Client: The target is the Ricin B lectin domain-containing protein from Catenulispora, and the binder is a 91-residue minibinder. These are the two starting sequences.
Target: MNLSRRKLGLVASVATMAAAMMAGGSTVAQASSASAGSVKPFAGVFNPIRNVGDNLCLQPVSPVLNSPVVQEPCDGSAMQGWESAGDYRGYQYINQASGLCLNAFIGAENGAPFGLDTCREVSNEWFANALLPNVTQVQSLIGWGKTGFCMDVPGASGAPGLQMQLWTCNGTLAQRWVIGFS
Starting binder: MDEEILAKFPFVDFGSPESFNEQRELLEEKIEKLENGEIELSEEEIEEILEDAKDFLEFLKEQKKESDYPEYIQEIIELTKKFIKALEKLL

The predicted pose of the binder on its target:
């Protein structure tokens, strides 16, 4: 019962991007049907997730189970690569270096910490995106519905090494993320 | 293309009754396209869609157990079963 997202990328789209074919193409616009639904954006494509407020990038401390997920200067590494896949469950974010998933531990509450866990069908690993072009919220779907808690830089601090938390969605720069290019 | 619509299972917000309406309409469209013969899918493509539909069905059944909206979920379950049956007729 795994995430068979690869099948949705099998369309013989002319958008097979040669530039990223080994590491994953950046051309998945072939999913052209992504008008309003939360359809899968891009299997096999890894992007940074960058905070608008401080321009730091999401990464685990280490590519291992239970690692805290923190912000660090953006460096283009696989530690900072994230693949997102979306379907009826929402979006799950898979870390390139570890193959593990972004997880909001504990529950849908202020201060709940982010870390890496095995990619599973548990609502702690699933998120809704806001509809802002190029800038989005990452809202927790714990309990399989919109919780009103969003991925947040604690205190809107620009400090490297801070672990991300859930916090009441408030629309501030601490909760605005660019996924991919901006 | 109709193939992409058949493969699509978009997000369901189980806390919002409006989300179930969108699923119902999409499933009804999927079923209509299969019943009208509006498809050109290989057996491999049909089996992939069928697997995804069965995964979706099991997810719906699990969520129904503790949902505030079990009647809405049950309707989506029945439509998903109908979609699965229509796919199986093509194999």
């Amino acid at each position: 019962m795994n995430l068979s997202r690869r099948k949705l990328g099998l369309v013989a789209s002319v958008a097979t991007m040669a530039a990223a074919m080994m590491a994953g193409g950046s051309t998945v616009a072939q999913a052209s049907s992504a008008s309003a639904g939360s359809v899968k954006p891009f299997a096999g494509v890894f992007n940074p997730i960058r905070n608008v407020g401080d321009n730091l990038c999401l990464q685990p401390v280490s590519p291992v189970l239970n690692s805290p997920v923190v912000q660090e200067p953006c460096d283009g590494s696989a530690m900072q690569g994230w693949e997102s896949a979306g379907d009826y469950r929402g979006y799950q974010y898979i870390n390139q270096a570890s193959g593990l998933c972004l997880n909001a531990f504990i529950g849908a509450e202020n201060g709940a910490p982010f870390g890496l866990d095995t990619c599973r069908e548990v609502s702690n690993e699933w998120f809704a995106n806001a509809l802002l072009p190029n800038v989005t919220q990452v809202q927790s779907l714990i309990g399989w519905g919109k919780t009103g808690f969003c991925m947040d830089v604690p205190g809107a601090s620009g400090a490297p090494g801070l672990q991300m938390q859930l916090w009441t969605c408030n629309g501030t720069l601490a909760q605005r993320w660019v996924i991919g290019f901006s | 293309m109709d193939e992409e619509i058949l493969a699509k299972f978009p997000f369901v917000d189980f806390g919002s009754p409006e989300s179930f309406n969108e699923q119902r309409e999409l499933l009804e469209e999927k079923i209509e396209k299969l019943e009208n013969g509006e498809i050109e899918l290989s057996e491999e493509e049909i089996e992939e869609i069928l697997e995804d539909a069965k995964d979706f069905l099991e997810f719906l059944k699990e969520q129904k157990k503790e949902s505030d909206y079990p009647e809405y979920i049950q309707e989506i379950i029945e439509l998903t079963k109908k979609f699965i049956k229509a796919l199986e007729k093509l194999l």
Where on the target does the binder sit?

Consultant: On a patch made mostly of loops: the target's Tyr88, Arg89 and Gly90, then Glu121, then the run from Leu141 to Thr147, with Asp87 and Ala128 on neighbouring strands. The binder meets it with two elements. One is the loop from Phe9 to Phe14, which pairs backbone to backbone with the target's Asp87, Tyr88 and Trp144. The other is helix 3, where Phe56, Phe59 and Gln63 lie against Tyr88 and Trp144. The structures are computed, and so are the outcomes: each is a predicted change in binding, and nothing here has been measured.

Client: Start with the binder's loop. What's the likely effect of G15H?

Consultant: Likely a gain in binding, so this design becomes the reference. Gly15 has no side chain and only grazes the target's Trp144 and Gly145. His15 lies against Gly145 and hydrogen-bonds to the backbone of Lys146, while the binder shifts slightly in its modelled position. A plausible reason is that a polar ring can use exposed target backbone that glycine can't reach.

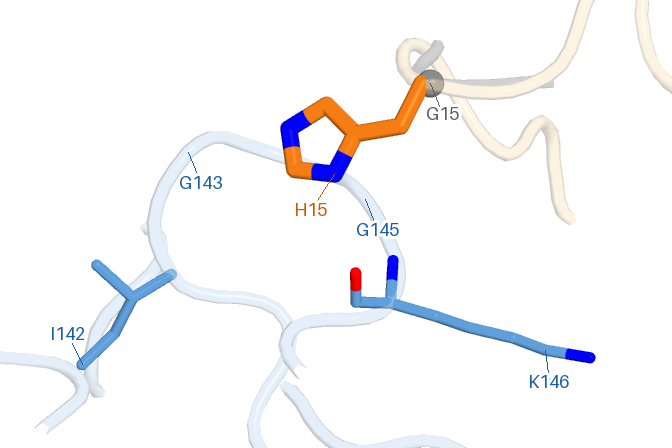
Close-up of G15H, with the old side chain in gray, the new one in orange and the target's Ile142, Gly143, Gly145 and Lys146 in blue. Each close-up shows one of several predicted models, with close polar atoms joined by dashes; the text counts only contacts that most of the models share.

Client: Next, F11L/F59Y, one swap in the loop and one on helix 3. Does it gain or lose affinity against the reference?

Consultant: It is predicted to lose affinity, by a large margin, and the reference stays. In the reference, Phe11 pairs with Asp87 through its backbone and covers the target's Arg89, Gly90 and Leu141. Phe59 sits among Tyr88, Arg89, Glu121 and Trp144. With both changed, the model no longer settles on a trustworthy placement. The two swaps came together, so this design alone can't say which one does the harm.

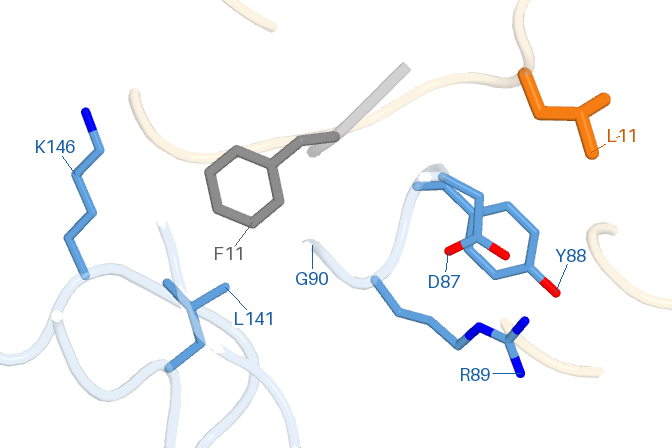
Close-up of F11L, the variant laid onto the earlier design's pose, with the target's Asp87, Tyr88, Arg89, Gly90, Leu141 and Lys146.

Client: Is binding lost with D55I, on helix 3?

Consultant: Yes, binding is expected to decline sharply, and the reference is unchanged. Asp55 has only a light touch on the target's Tyr88, yet with Ile55 the predicted placement can't be relied on. So slight a contact doesn't explain so large a drop. The swap does replace a charged side chain with a greasy one, which may matter.

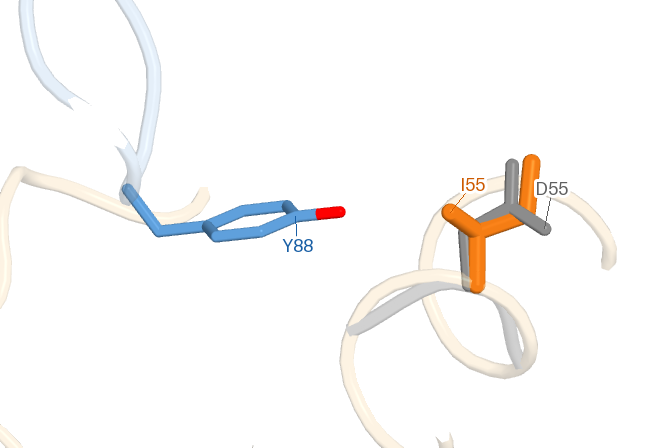
Close-up of D55I, the variant laid onto the earlier design's pose, with the target's Tyr88.

Client: What's the likely effect of F11L/Q63H, which joins a loop swap to one on helix 3?

Consultant: Likely a gain in binding, and both swaps carry forward into a new reference. Leu11 touches the target more lightly than Phe11 did, though across a similar set of residues. His63 still lies against Trp144, as Gln63 did, and adds hydrogen bonds to Glu121 and Trp144. The binder also shifts: Val12 now covers Tyr88, and His15 trades its bond to the Lys146 backbone for one to that of Ile142. Phe9 gives up its backbone pairing with Tyr88. The new bonds at His63 may help, but the two swaps aren't separated.

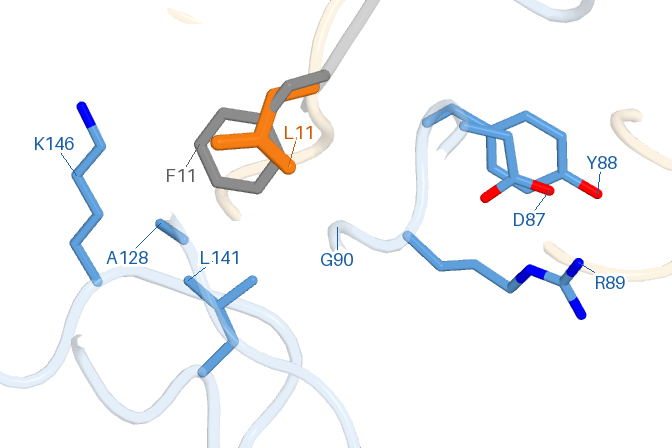
Close-up of F11L, the old binder laid onto the new pose, with the target's Asp87, Tyr88, Arg89, Gly90, Ala128, Leu141 and Lys146.

Client: Does F59R, on helix 3, gain or lose affinity?

Consultant: It loses a great deal of predicted affinity, so the reference holds. Phe59 fills the space between the target's Tyr88, Arg89, Glu121 and Trp144, and with Arg59 the model finds no dependable placement. Arginine brings a positive charge close to the target's own Arg89, which probably counts against it, even with Glu121 nearby.

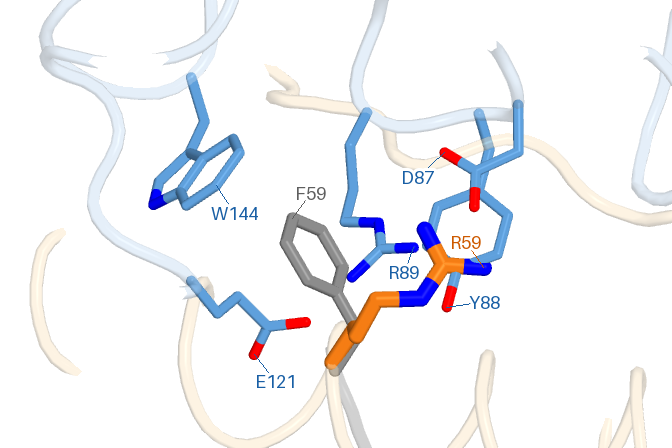
Close-up of F59R, the variant laid onto the earlier design's pose, with the target's Asp87, Tyr88, Arg89, Glu121 and Trp144.

Client: Is binding lost with E66Q, further along helix 3?

Consultant: No, it's predicted to be preserved, and the reference stays as it is. Glu66 hydrogen-bonds to the target's Trp144. Gln66 loses that bond and only brushes Ser123, Gly143 and Trp144, with a small shift in the pose. The bond seems to add little, perhaps because it lies at the margin of the contact.

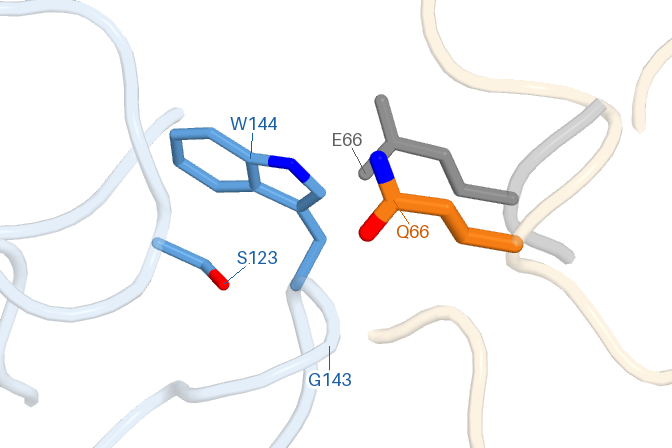
Close-up of E66Q, with the target's Ser123, Gly143 and Trp144.

Client: What's the likely effect of H15G, which puts the original glycine back in the loop?

Consultant: Likely a large loss in binding, and His15 remains in the reference. His15 hydrogen-bonds to the backbone of the target's Ile142 and Gly145 and lies against Gly143, Gly145 and Lys146. Glycine has no side chain to do any of this, and the predicted placement becomes unreliable. That agrees with the gain when His15 first came in.

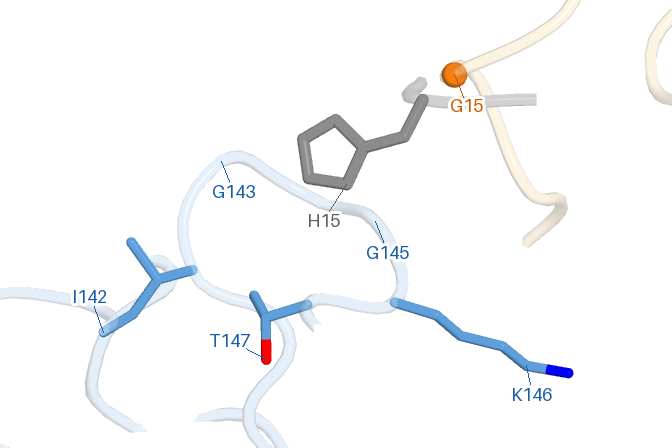
Close-up of H15G, the variant laid onto the earlier design's pose, with the target's Ile142, Gly143, Gly145, Lys146 and Thr147.

Client: Does D55S/E66Q, with both swaps on helix 3, gain or lose affinity?

Consultant: Neither; affinity is predicted to hold, and the reference is kept. Residue 55 hydrogen-bonds to the target's Tyr88 through its own backbone, and Ser55 keeps that bond. Gln66 again gives up the bond to Trp144 at no visible cost. Serine is small and polar, which may be why it is tolerated here.

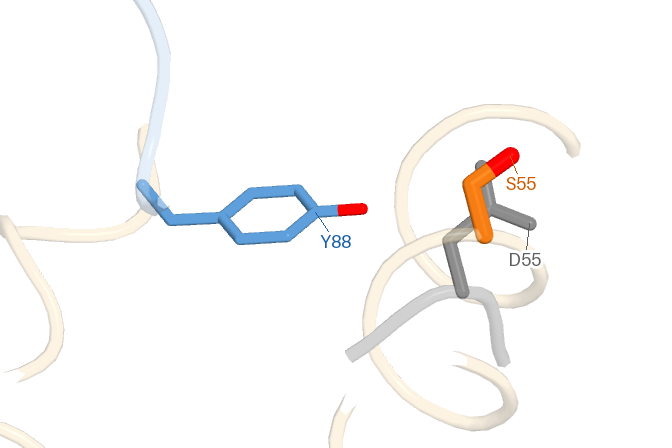
Close-up of D55S, with the target's Tyr88.

Client: Is binding lost with F9L/E66Q, a loop swap plus the helix 3 one?

Consultant: Yes, a steep decline is predicted, and the reference stands. Phe9 lies flush with the target's Tyr88, while Leu9 barely reaches it, and the whole binder settles in a different pose. Gln66 keeps a hydrogen bond to Trp144 here. Since E66Q alone changes little, suspicion falls on F9L, perhaps because leucine has no aromatic ring to offer Tyr88.

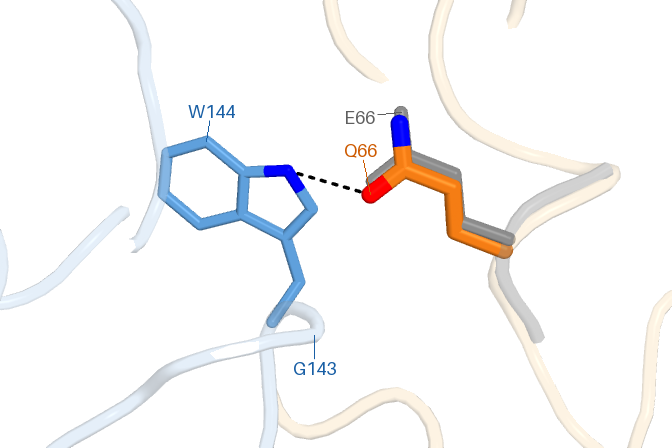
Close-up of E66Q, the old binder laid onto the new pose, with the target's Gly143 and Trp144.

Client: What's the likely effect of F59V on helix 3?

Consultant: Likely a large loss in binding, with no change of reference. Valine is much smaller than phenylalanine and has no ring, so it probably can't fill the space among the target's Tyr88, Arg89, Glu121 and Trp144. The model gives no placement to trust.

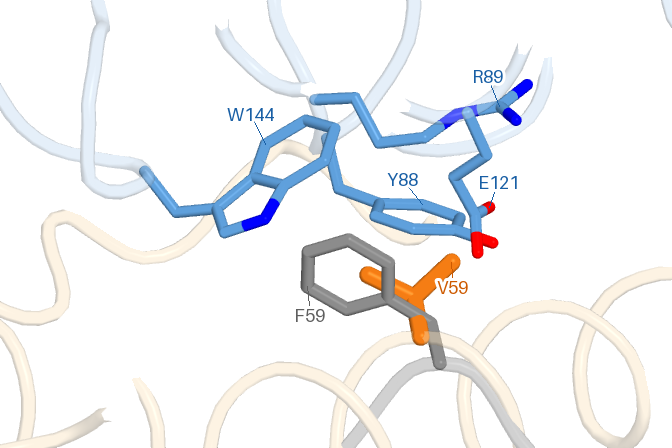
Close-up of F59V, the variant laid onto the earlier design's pose, with the target's Tyr88, Arg89, Glu121 and Trp144.

Client: Does E48L, elsewhere on helix 3, gain or lose affinity?

Consultant: Neither, by prediction; the reference remains. Glu48 has no lasting contact with the target. Leu48 lightly meets Leu3 and Ser4 near the target's start, and the pose moves a little. Such faint contacts probably contribute next to nothing.

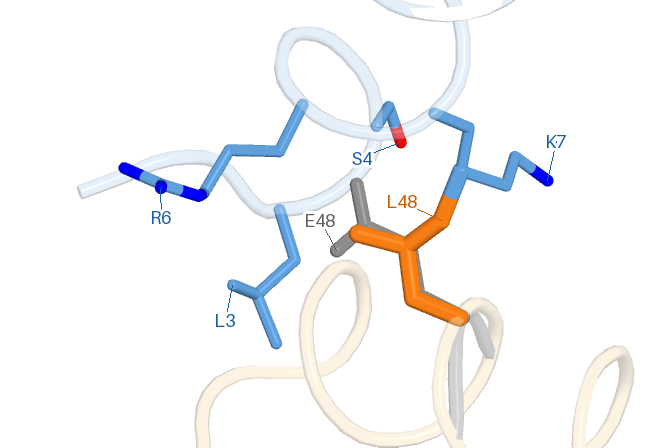
Close-up of E48L, the old binder laid onto the new pose, with the target's Leu3, Ser4, Arg6 and Lys7.

Client: Is binding lost with Q23V/E66Q, the first swap being on helix 2?

Consultant: Yes, binding is predicted to fall heavily, and the reference is retained. Neither Gln23 nor Val23 holds a steady contact with the target. The pose shifts, Leu11 gains contact with Arg89, and Val12 comes away from Tyr88. E66Q alone is neutral, which points towards Q23V, but the contacts don't account for a loss this large.

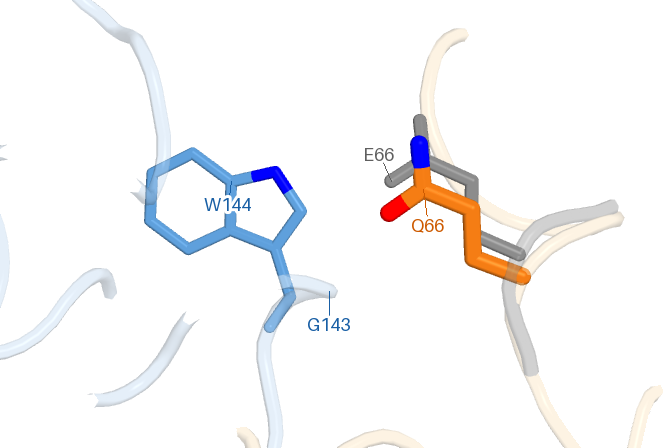
Close-up of E66Q, the old binder laid onto the new pose, with the target's Gly143 and Trp144.

Client: What's the likely effect of D13H in the loop?

Consultant: Likely a large loss in binding, so Asp13 stays in the reference. Asp13 lies against the target's Gly145 and Lys146 and hydrogen-bonds to the Lys146 backbone. With His13, no convincing placement emerges. Histidine lacks the negative charge that suits a neighbouring lysine, which is a likely reason.

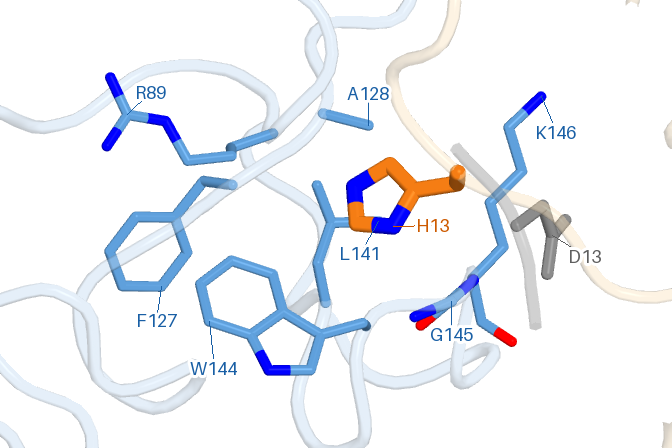
Close-up of D13H, the variant laid onto the earlier design's pose, with the target's Arg89, Phe127, Ala128, Leu141, Trp144, Gly145 and Lys146.

Client: Does F9L/D55S, pairing the loop with helix 3, gain or lose affinity?

Consultant: It is predicted to lose affinity, though less severely than F9L/E66Q, and the reference is unchanged. Leu9 still lies against the target's Tyr88, and Ser55 adds a side-chain hydrogen bond to the same residue. Against that, the pose shifts and Asp13 loses its packing on Lys146. D55S was harmless beside E66Q, so F9L is again the likelier culprit, though not proven.

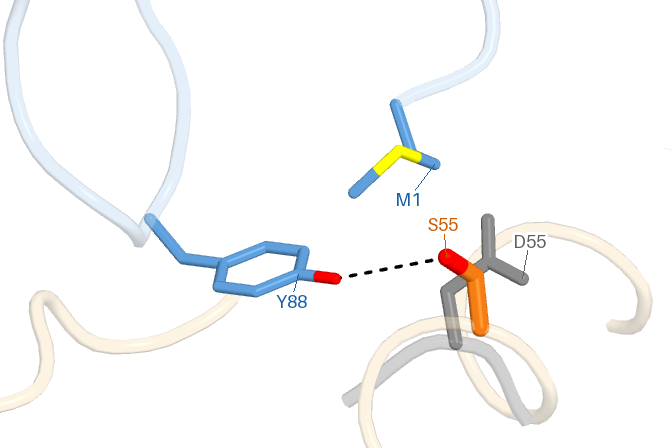
Close-up of D55S, with the target's Met1 and Tyr88.

Client: Is binding lost with L11A in the loop?

Consultant: Yes, binding is expected to decline, and Leu11 stays in the reference. Leu11 lightly touches seven target residues, from Asp87 to Lys146, whereas Ala11 grazes only Tyr88. As the pose shifts, Val12 loses its cover over Tyr88 and His15 its packing on Lys146, though His15 gains a bond to that residue's backbone. Alanine is probably too small to keep the loop snug.

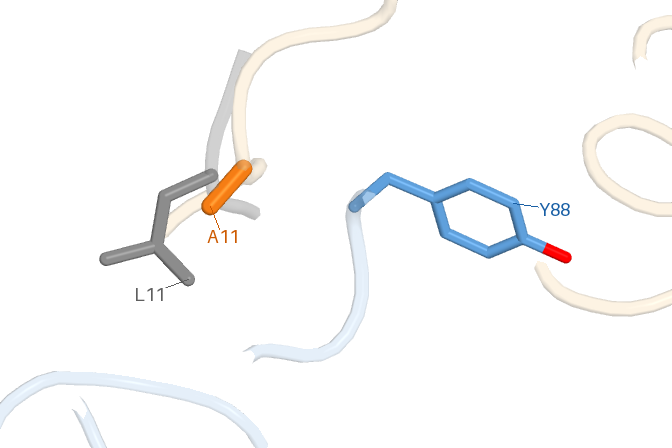
Close-up of L11A, the old binder laid onto the new pose, with the target's Tyr88.

Client: What's the likely effect of P10R/F59M, in the loop and on helix 3?

Consultant: Likely a large loss in binding, and the reference holds. Pro10 only skims the target's Tyr88, while Phe59 has its usual four neighbours. With both changed, the model can't place the binder with confidence. Methionine is greasy but not aromatic, which may be its failing, though P10R could share the blame.

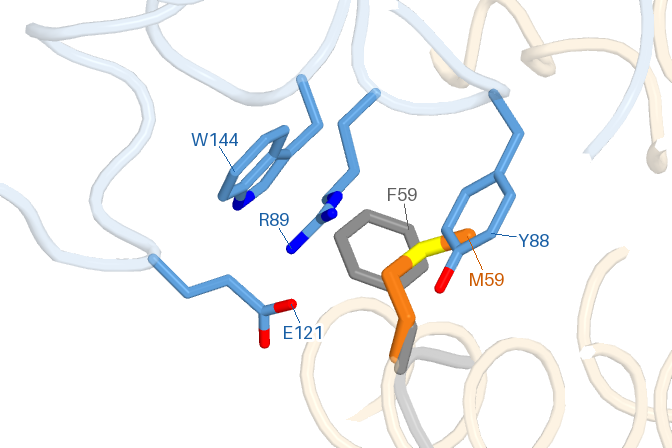
Close-up of F59M, the variant laid onto the earlier design's pose, with the target's Tyr88, Arg89, Glu121 and Trp144.

Client: Does E4W, on helix 1, gain or lose affinity?

Consultant: It is predicted to lose affinity, and the reference stays put. Neither Glu4 nor Trp4 makes a steady contact with the target, and the pose shifts. The contacts offer no explanation.

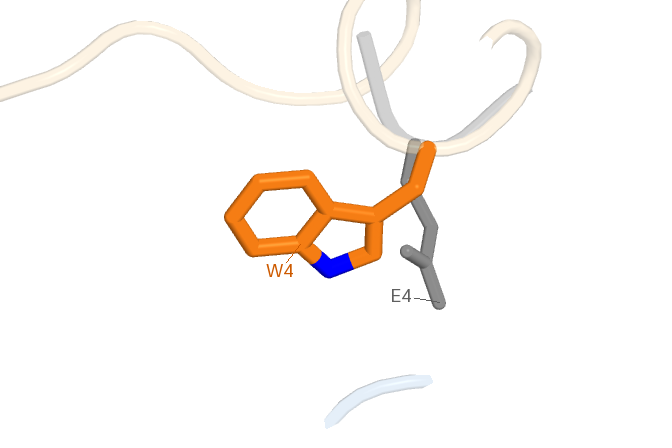
Close-up of E4W, the old binder laid onto the new pose, with no target residue close enough to be drawn.

Client: Which design is best overall?

Consultant: The one carrying G15H/F11L/Q63H, which is predicted to bind far better than the starting design.
Best binder: MDEEILAKFPLVDFHSPESFNEQRELLEEKIEKLENGEIELSEEEIEEILEDAKDFLEFLKEHKKESDYPEYIQEIIELTKKFIKALEKLL

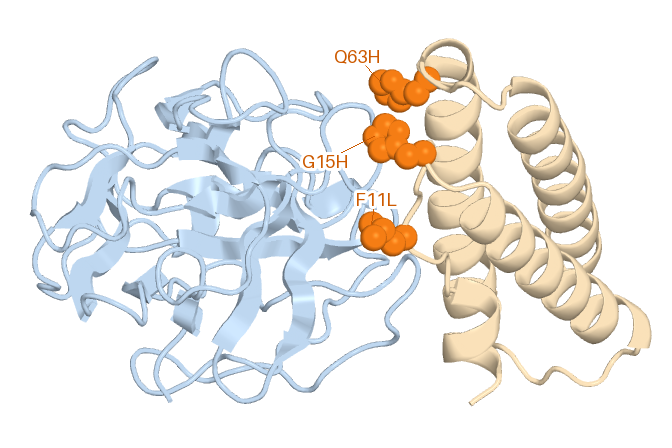
The whole final complex, with the target in pale blue, the binder in pale orange and the side chains that differ from the start as orange spheres.

Client: So what does this target want from a binder?

Consultant: The predictions favor a snug loop and an aromatic face on helix 3, together gripping Tyr88, Trp144 and the stretch from Gly143 to Lys146.

On the helix, position 59 calls for phenylalanine. Arginine and valine each fail there alone, and tyrosine and methionine fail in company with other swaps. Position 63 suits a polar side chain that can bond to Glu121 and Trp144; histidine looks good, though it was never tested apart from F11L.

In the loop, position 15 needs a side chain that can bond to target backbone, as histidine does and glycine can't. Position 13 favors aspartate beside Lys146. Position 9 probably wants phenylalanine against Tyr88, since both designs with leucine there lose. Position 11 prefers leucine to alanine; whether leucine also beats phenylalanine is unsettled.

There is more freedom at position 66, where glutamine serves as well as glutamate, and at position 48. Position 55 seems to accept serine but not isoleucine. What to avoid is shrinking the loop's side chains, replacing Phe59, or assuming that residues far from the target are free to change: E4W loses without touching it, and Q23V may do the same.